Client: The target is an ester cyclase from Miniimonas, possibly a single domain of it: MAAFALVVPRWNAHDVPGILAHYDDEIVWHDVAAGRRYRGKAEVGAYLERLMAGLPDLTLEVTQRLPRGRFVAEEYVIRGTHAGTLFGLPPTGRRLEIRCLSVVEFRDGKLLEDHFSFDVASVLHQAGLLPPLTVADTALGGAALRLAVGVTRRADTARAAIGALLALLGTAHLRRTTHHARPITPKEHR

The starting design is a 93-residue minibinder: KKKIKLTKEEREIVDEIYEKYGNLNPDNPELQEFAVLISAYYDPDEGTITMSEEEAEEMAAFAREIAKKNPEAAKDFEKAAKLYERLAKRAKQ

This is the structural model for those sequences.
Amino acid sequence: MAAFALVVPRWNAHDVPGILAHYDDEIVWHDVAAGRRYRGKAEVGAYLERLMAGLPDLTLEVTQRLPRGRFVAEEYVIRGTHAGTLFGLPPTGRRLEIRCLSVVEFRDGKLLEDHFSFDVASVLHQAGLLPPLTVADTALGGAALRLAVGVTRRADTARAAIGALLALLGTAHLRRTTHHARPITPKEHR
Amino acid sequence: KKKIKLTKEEREIVDEIYEKYGNLNPDNPELQEFAVLISAYYDPDEGTITMSEEEAEEMAAFAREIAKKNPEAAKDFEKAAKLYERLAKRAKQ
């Protein structure tokens, strides 16, 4: 049986091929927090491998499901020790509980589409990289947040000013040539 | 696999399973697992279930196991088992 409920044992076994066997060949994962899409079993499999490398003792527990038609809404917890690099974050050694929400769509017994979300701020707090939200209620925490906002605003202003200057200079120079270097920007994800 | 159109009665059985058993019961999660499995194969817009004979037979067996273990749900899951036994016959054709 290829149903979503049967995939949890594959997750807890860290069986990436077994997980992917439950997926439609046209699977799309939407990482809502990152605004990224992963299309097809190769990209989803690579994501799973990175996740399990970051959390080598990963477990997945479903805490709520709401099946309706070809859709299932699901709340689940991913638990593990941050003992490997987790999507660029060097290991912290801390125990993580990542609370997730997914809306999944099935087709012919296979998972076709998954829109998943998790609380990134909670993960960063558990990893020791972000203070709890209640820190803003202290005088010191409030001052630190005001300083961080000020730094961000100055950086935004500097980027806008530099961009305008470069556009002005680039327009005058590059209009005389047809060879324009392709900008190095983050790739758009779907 | 075959795409099988559900009758009105068969859709009512599916709807009743969702209404009564669609929420997770931590003490007896298999009741909801059955509803999740329905969703894996069910297209409510067309009113169809797409399954092989083997998949439908597995669903029928699961429903009968649930009915045996859960007297308070037995009537509902015996109806579901008969539904999937009929779907298995239709999938064979």

Where do they meet?

Consultant: Mainly along the target's strand and loop from Gln64 to Arg70, and around its Phe106, Asp108, Gly109 and Met1. The binder supplies its second helix, with help from its first and third helices, a strand and several loops. Every structure and binding effect here is computed, not measured.

Client: With the starting design as the baseline, does Gly22Trp/Ala35Asp reduce the binder's affinity?

Consultant: Yes, the prediction is a large drop, with no reliable binding mode. In the baseline, the binder's loop residue Gly22 grazes target Arg65, Leu66 and Pro67, while Ala35 in the second helix rests on Pro67. Tryptophan may crowd the loop, and aspartate would put charge against a nonpolar ring.

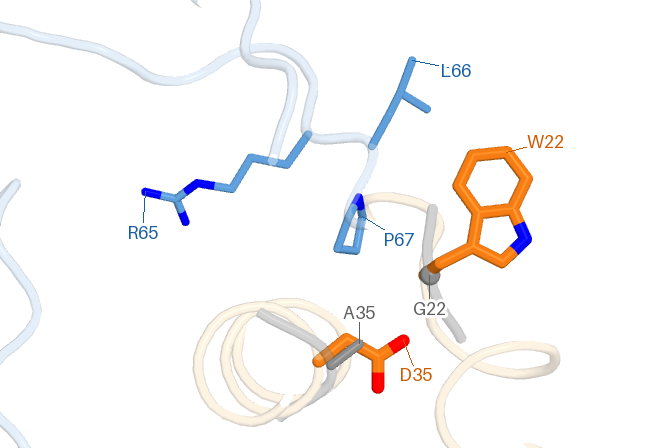
Gly22Trp/Ala35Asp near target Arg65, Leu66 and Pro67, with old side chains gray, new ones orange and target residues blue. Here and below, any dashes link polar atoms that lie close in one sampled model; the text goes by what most predictions agree on, which may be fewer bonds.

Client: Weaker or stronger: the binder with Ala40Glu/Glu58Asp?

Consultant: Much weaker, as modelled, and its placement is uncertain. Binder Ala40 normally sits against target Phe106 and makes a backbone-to-backbone hydrogen bond with Gly109, so glutamate plausibly brings too much bulk and charge. Shortening Glu58 in the third helix could also cost its contact with target Met1.

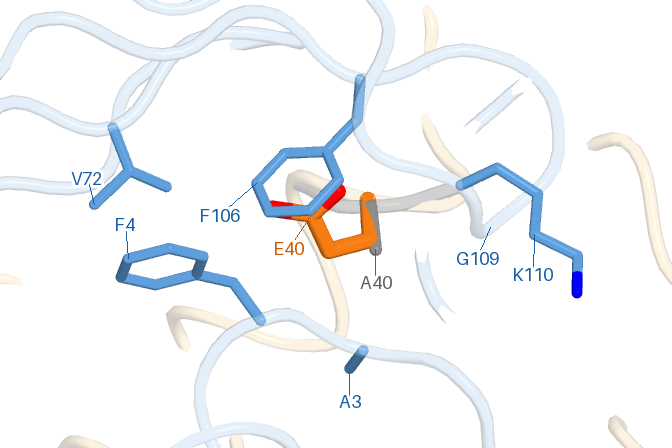
Ala40Glu, overlaid on the earlier design's pose, near target Phe4, Phe106 and Gly109.

Client: Does Leu24Phe/Glu33Pro gain or lose affinity against the baseline?

Consultant: It is predicted to lose heavily, with no dependable pose. The binder's loop residue Leu24 lies against target Thr63 and Gln64, hydrogen-bonding to Gln64 through its backbone. Phenylalanine may fit poorly there. Glu33 makes no lasting target contact, but proline could distort the second helix.

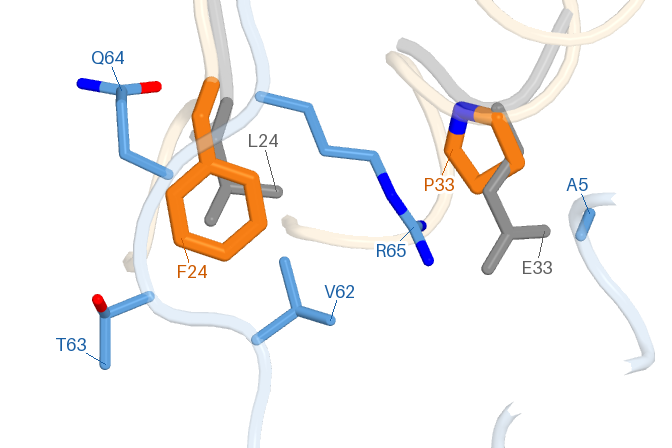
Leu24Phe/Glu33Pro with target Thr63, Gln64 and Arg65.

Client: Would Glu33Leu/Glu58Tyr outcompete the baseline?

Consultant: No, it is expected to lose badly, and it finds no convincing position. Tyrosine puts a bulky ring where binder Glu58 meets target Met1. Leucine removes a charge away from the contacts, so any harm it does is probably indirect.

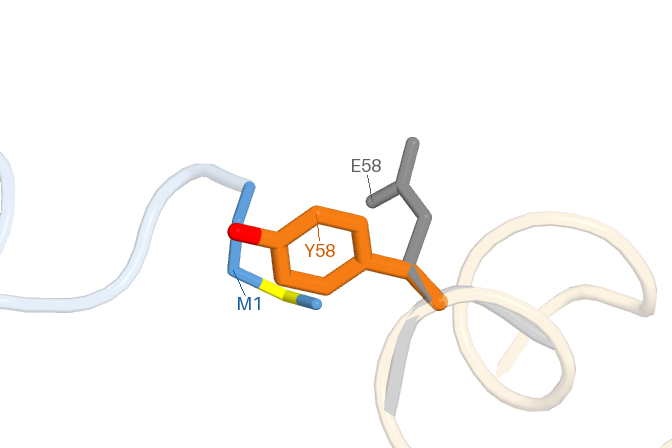
Glu58Tyr, overlaid on the earlier design's pose, beside target Met1.

Client: Does Ala40Phe/Glu58Met improve complementarity at the interface?

Consultant: No, predicted binding worsens sharply and the pose becomes unreliable. Both new side chains are hydrophobic, like the target's Phe106 and Met1 that they face. But the backbones meet at binder Ala40, and a phenyl ring may force them apart.

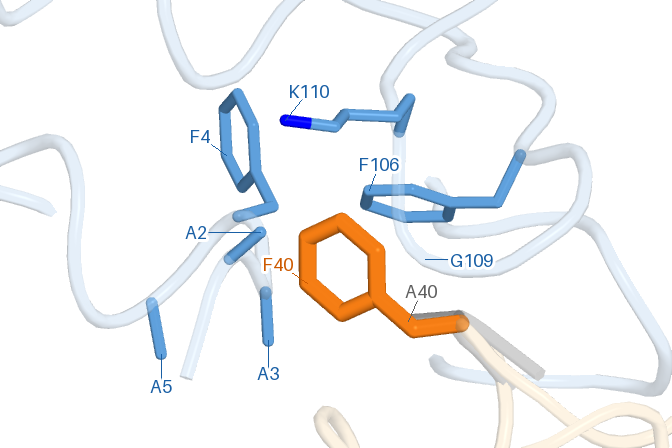
Ala40Phe, overlaid on the earlier design's pose, near target Phe4, Phe106 and Gly109.

Client: Does Lys8Glu/Ala35Leu reduce affinity?

Consultant: No, computed affinity stays about the same, so the baseline stands. Binder position 8, in the first helix, is off the interface either way. Leu35 covers target Pro67 as alanine does, suggesting room for a larger nonpolar group. Binder Val36 also reaches target Phe106, and Ser39 reaches Arg70, without evident benefit.

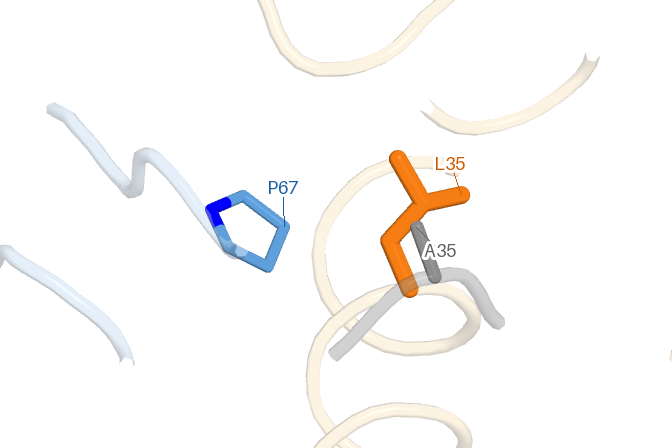
Ala35Leu beside target Pro67.

Client: Weaker or stronger with Tyr18Phe/Glu33Leu?

Consultant: Far weaker in the prediction, with no trustworthy pose. Tyr18, in the binder's first helix, leans on target Pro67 and hydrogen-bonds to the Gly69 backbone. Phenylalanine keeps the ring but lacks the hydroxyl. Still, Glu33Leu also appears in an earlier losing design, so the blame need not lie with position 18.

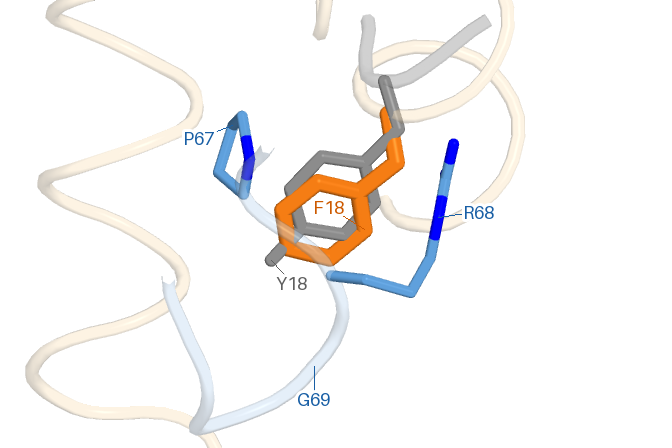
Tyr18Phe with target Pro67, Arg68 and Gly69.

Client: Does Ala35Arg/Ser39Asp gain or lose affinity?

Consultant: The predicted loss is large, and the binding mode is unresolved. Arginine brings charge to the spot facing target Pro67. Binder Ser39 hydrogen-bonds to the backbone of target Gly69, and aspartate cannot donate a bond as a hydroxyl can. Either could matter.

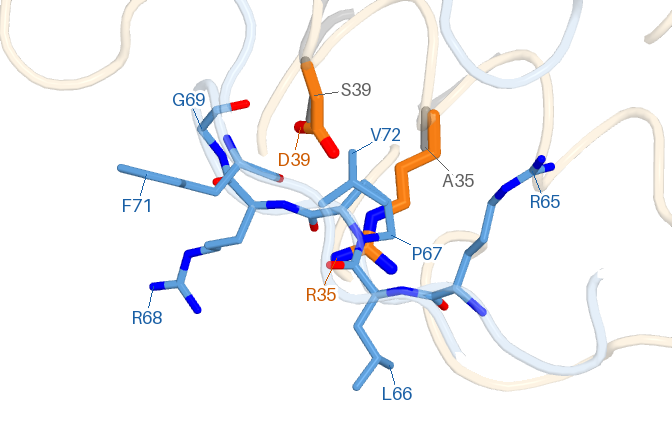
Ala35Arg/Ser39Asp, overlaid on the earlier design's pose, near target Pro67, Arg68 and Gly69.

Client: Would Lys1Arg/Ala40Leu/Pro44Gln outcompete the baseline?

Consultant: No, it is predicted to fall far behind, with no settled placement. Binder Lys1 normally hydrogen-bonds to the backbone of target Asp108, and Pro44 touches Gly69. Arginine is a mild swap, but glutamine may loosen the Pro44 loop, and leucine again enlarges position 40 beside target Phe106.

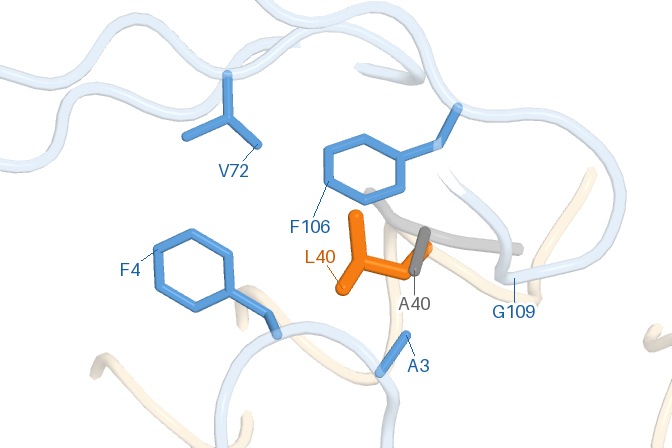
Ala40Leu near target Phe4, Phe106 and Gly109.

Client: Does Tyr18Arg/Leu24Ile/Met59Ile improve complementarity?

Consultant: No, modelled binding is much worse, and no pose is credible. Arginine removes the binder's ring from target Pro67 and brings positive charge near Arg68. Isoleucine branches closer to the backbone than leucine, perhaps disturbing the bond to target Gln64. Binder Met59 has no regular target contact to lose.

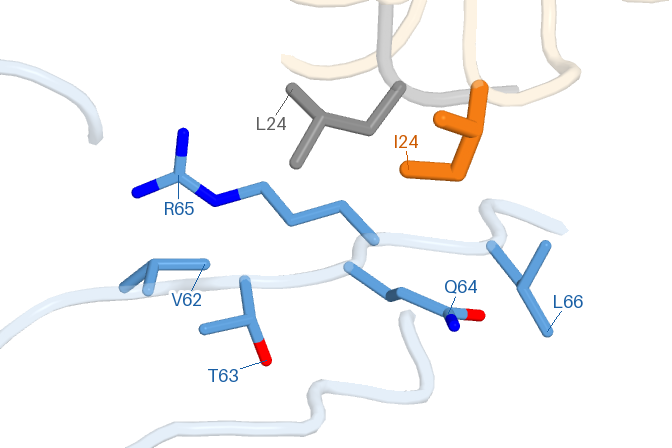
Leu24Ile with target Thr63, Gln64 and Arg65.

Client: Does Leu24Asn/Ala40Leu reduce affinity?

Consultant: Yes, greatly, by prediction, leaving the pose in doubt. Asparagine gives up leucine's nonpolar surface against target Thr63 and Gln64. Glutamate, phenylalanine and leucine at binder position 40 all accompany large losses, which suggests a size limit, although none is changed alone.

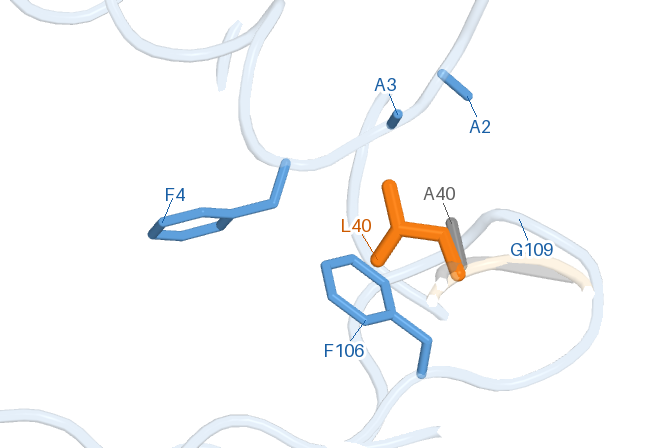
Ala40Leu, overlaid on the earlier design's pose, near target Phe4, Phe106 and Gly109.

Client: Weaker or stronger with Tyr41Asn/Tyr42His/Pro44Leu?

Consultant: Much weaker, as computed, with no clear docking position. In the baseline, binder Tyr41 covers target Asp108 and Gly109, Tyr42 brushes Gly69 and Arg70, and Pro44 meets Gly69. Losing a ring at 41 and proline's rigidity at 44 may unsettle the end of the second helix and the following loop.

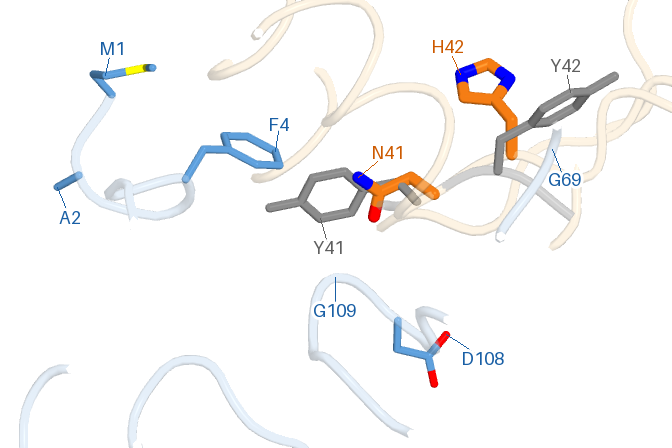
Tyr41Asn/Tyr42His near target Gly69, Asp108 and Gly109.

Client: Does Asp15Glu/Tyr18Phe/Ala35Leu gain or lose affinity?

Consultant: It gains predicted affinity and becomes the baseline. Binder Phe18 gives up the hydrogen bond to target Gly69 but lies across Pro67, Arg68 and Gly69, with a backbone hydrogen bond to Arg68. Leu35 stays on Pro67, and Glu15 remains off the interface. Binder Val36 and Ser39 again reach target Phe106 and Arg70. Nonpolar cover around the proline plausibly helps, though no single mutation can take the credit.

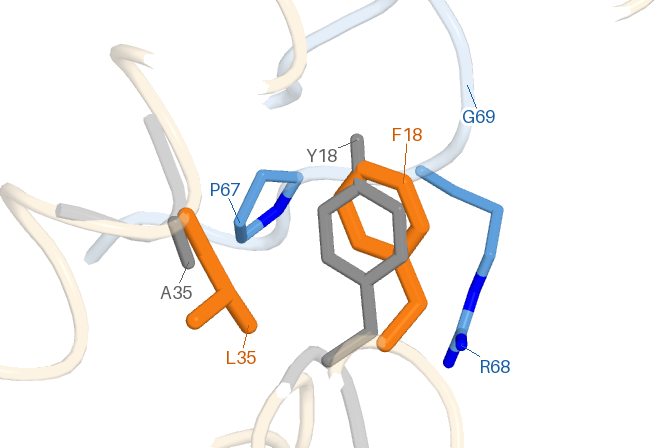
Tyr18Phe/Ala35Leu with target Pro67, Arg68 and Gly69.

Client: Would Lys1Met/Gln32Val outcompete this baseline?

Consultant: Yes, it is expected to, and both mutations carry forward. Binder position 1 trades its hydrogen bond to target Asp108 for simple packing. Val32, in the second helix, likewise loses the bond to the target's Arg65 backbone but keeps touching that residue, perhaps suiting the nonpolar stem of arginine. Binder Val36 loses target Phe106, so the contacts alone do not explain the gain.

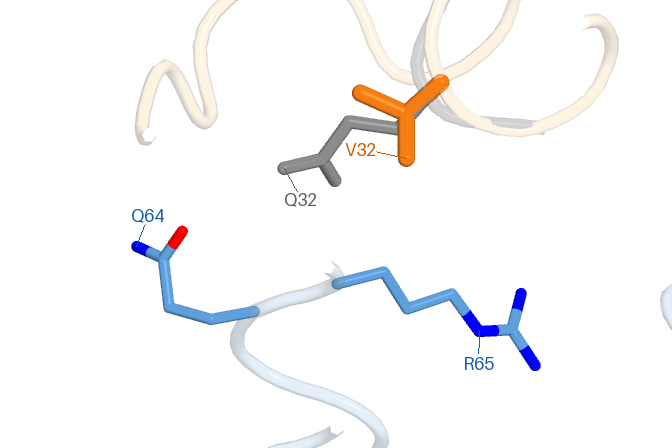
Gln32Val with target Gln64 and Arg65.

Client: Does Tyr41His/Glu58Met improve complementarity?

Consultant: No, predicted binding is essentially unchanged, and neither mutation is kept. Binder His41 holds on to target Gly109 but loses Asp108. Glu58 only skims target Met1 in this baseline, and methionine drifts out of contact. Those lost contacts appear dispensable.

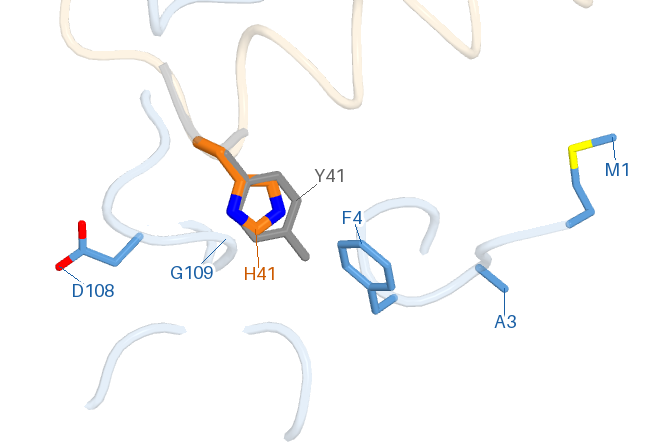
Tyr41His near target Met1, Asp108 and Gly109.

Client: Does Glu19Asp/Asp27Lys reduce affinity?

Consultant: No, it raises computed affinity, making this the baseline. Binder Glu19, in the first helix, forms a salt bridge with target Arg68, and aspartate preserves it with a shorter side chain. Loop position 27 stays clear of the target despite reversing charge. Binder Val36 gains contact with target Phe4, and Leu37 with target Met1, hinting at a small shift in seating.

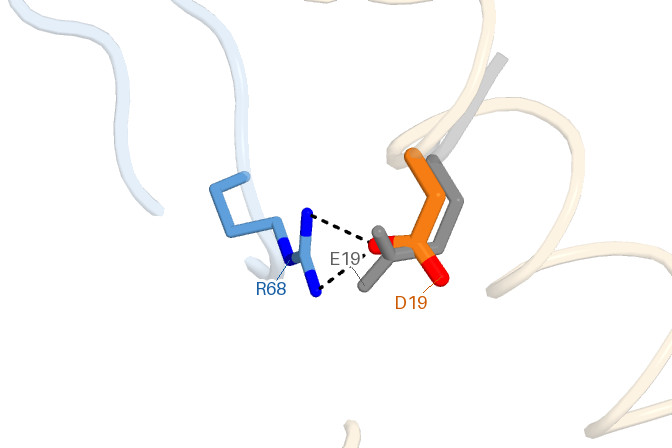
Glu19Asp beside target Arg68.

Client: Weaker or stronger with Ile17Leu/Asn23Ser?

Consultant: Neither; the prediction is about level, so the baseline stays. Binder position 17, in the first helix, makes no sustained target contact with either residue. In the loop, Asn23 just grazes target Leu66, and serine grazes Arg65 and Leu66, probably too lightly to matter.

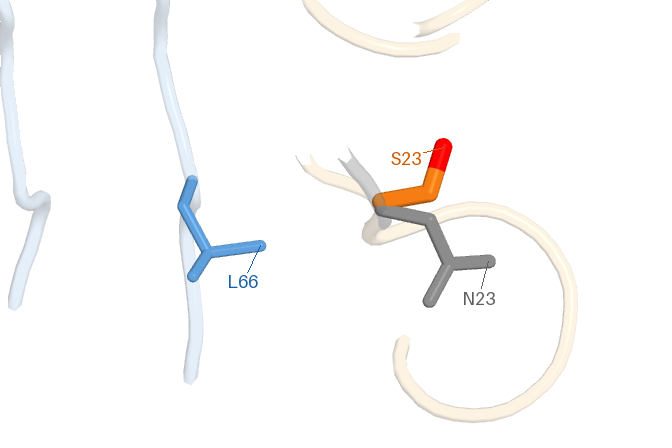
Asn23Ser beside target Leu66.

Client: Which design is best overall?

Consultant: The one carrying Lys1Met/Asp15Glu/Tyr18Phe/Glu19Asp/Asp27Lys/Gln32Val/Ala35Leu. It is predicted to bind far better than the start, with a confidently modelled interface.

Its sequence is: MKKIKLTKEEREIVEEIFDKYGNLNPKNPELVEFLVLISAYYDPDEGTITMSEEEAEEMAAFAREIAKKNPEAAKDFEKAAKLYERLAKRAKQ

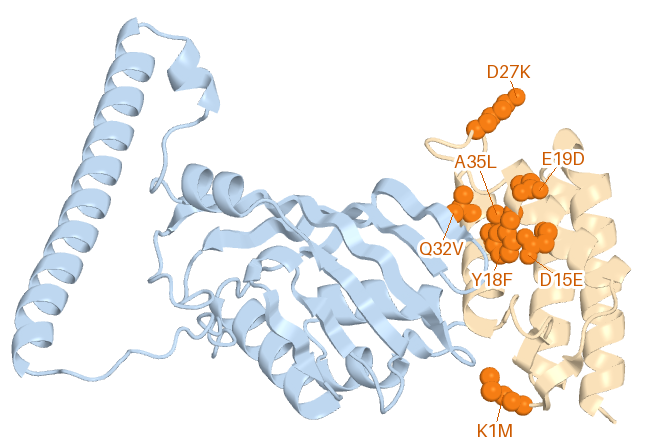
The final complex, with the target pale blue, the binder pale orange and side chains that differ from the start as orange spheres.

Client: What does this target want from a binder?

Consultant: The predictions favor nonpolar cover around target Pro67, supplied by binder Phe18, Val32, Leu35 and Val36, with Leu24 against target Gln64 and Leu66. Acidic groups suit the flanking arginines: binder Asp19 pairs with target Arg68, and Asp43 and Asp45 with Arg70. Small residues appear to suit the close approaches, with binder Ser39 bonding to target Gly69 and Ala40 nestled against Phe106 and Gly109. Binder position 41 tolerates tyrosine or histidine.

The predictions lean against charge at binder position 35, anything larger than alanine at 40, and replacing Leu24, Pro44 or even the noncontacting Glu33. Those cautions are inferences, since every design changes several residues at once.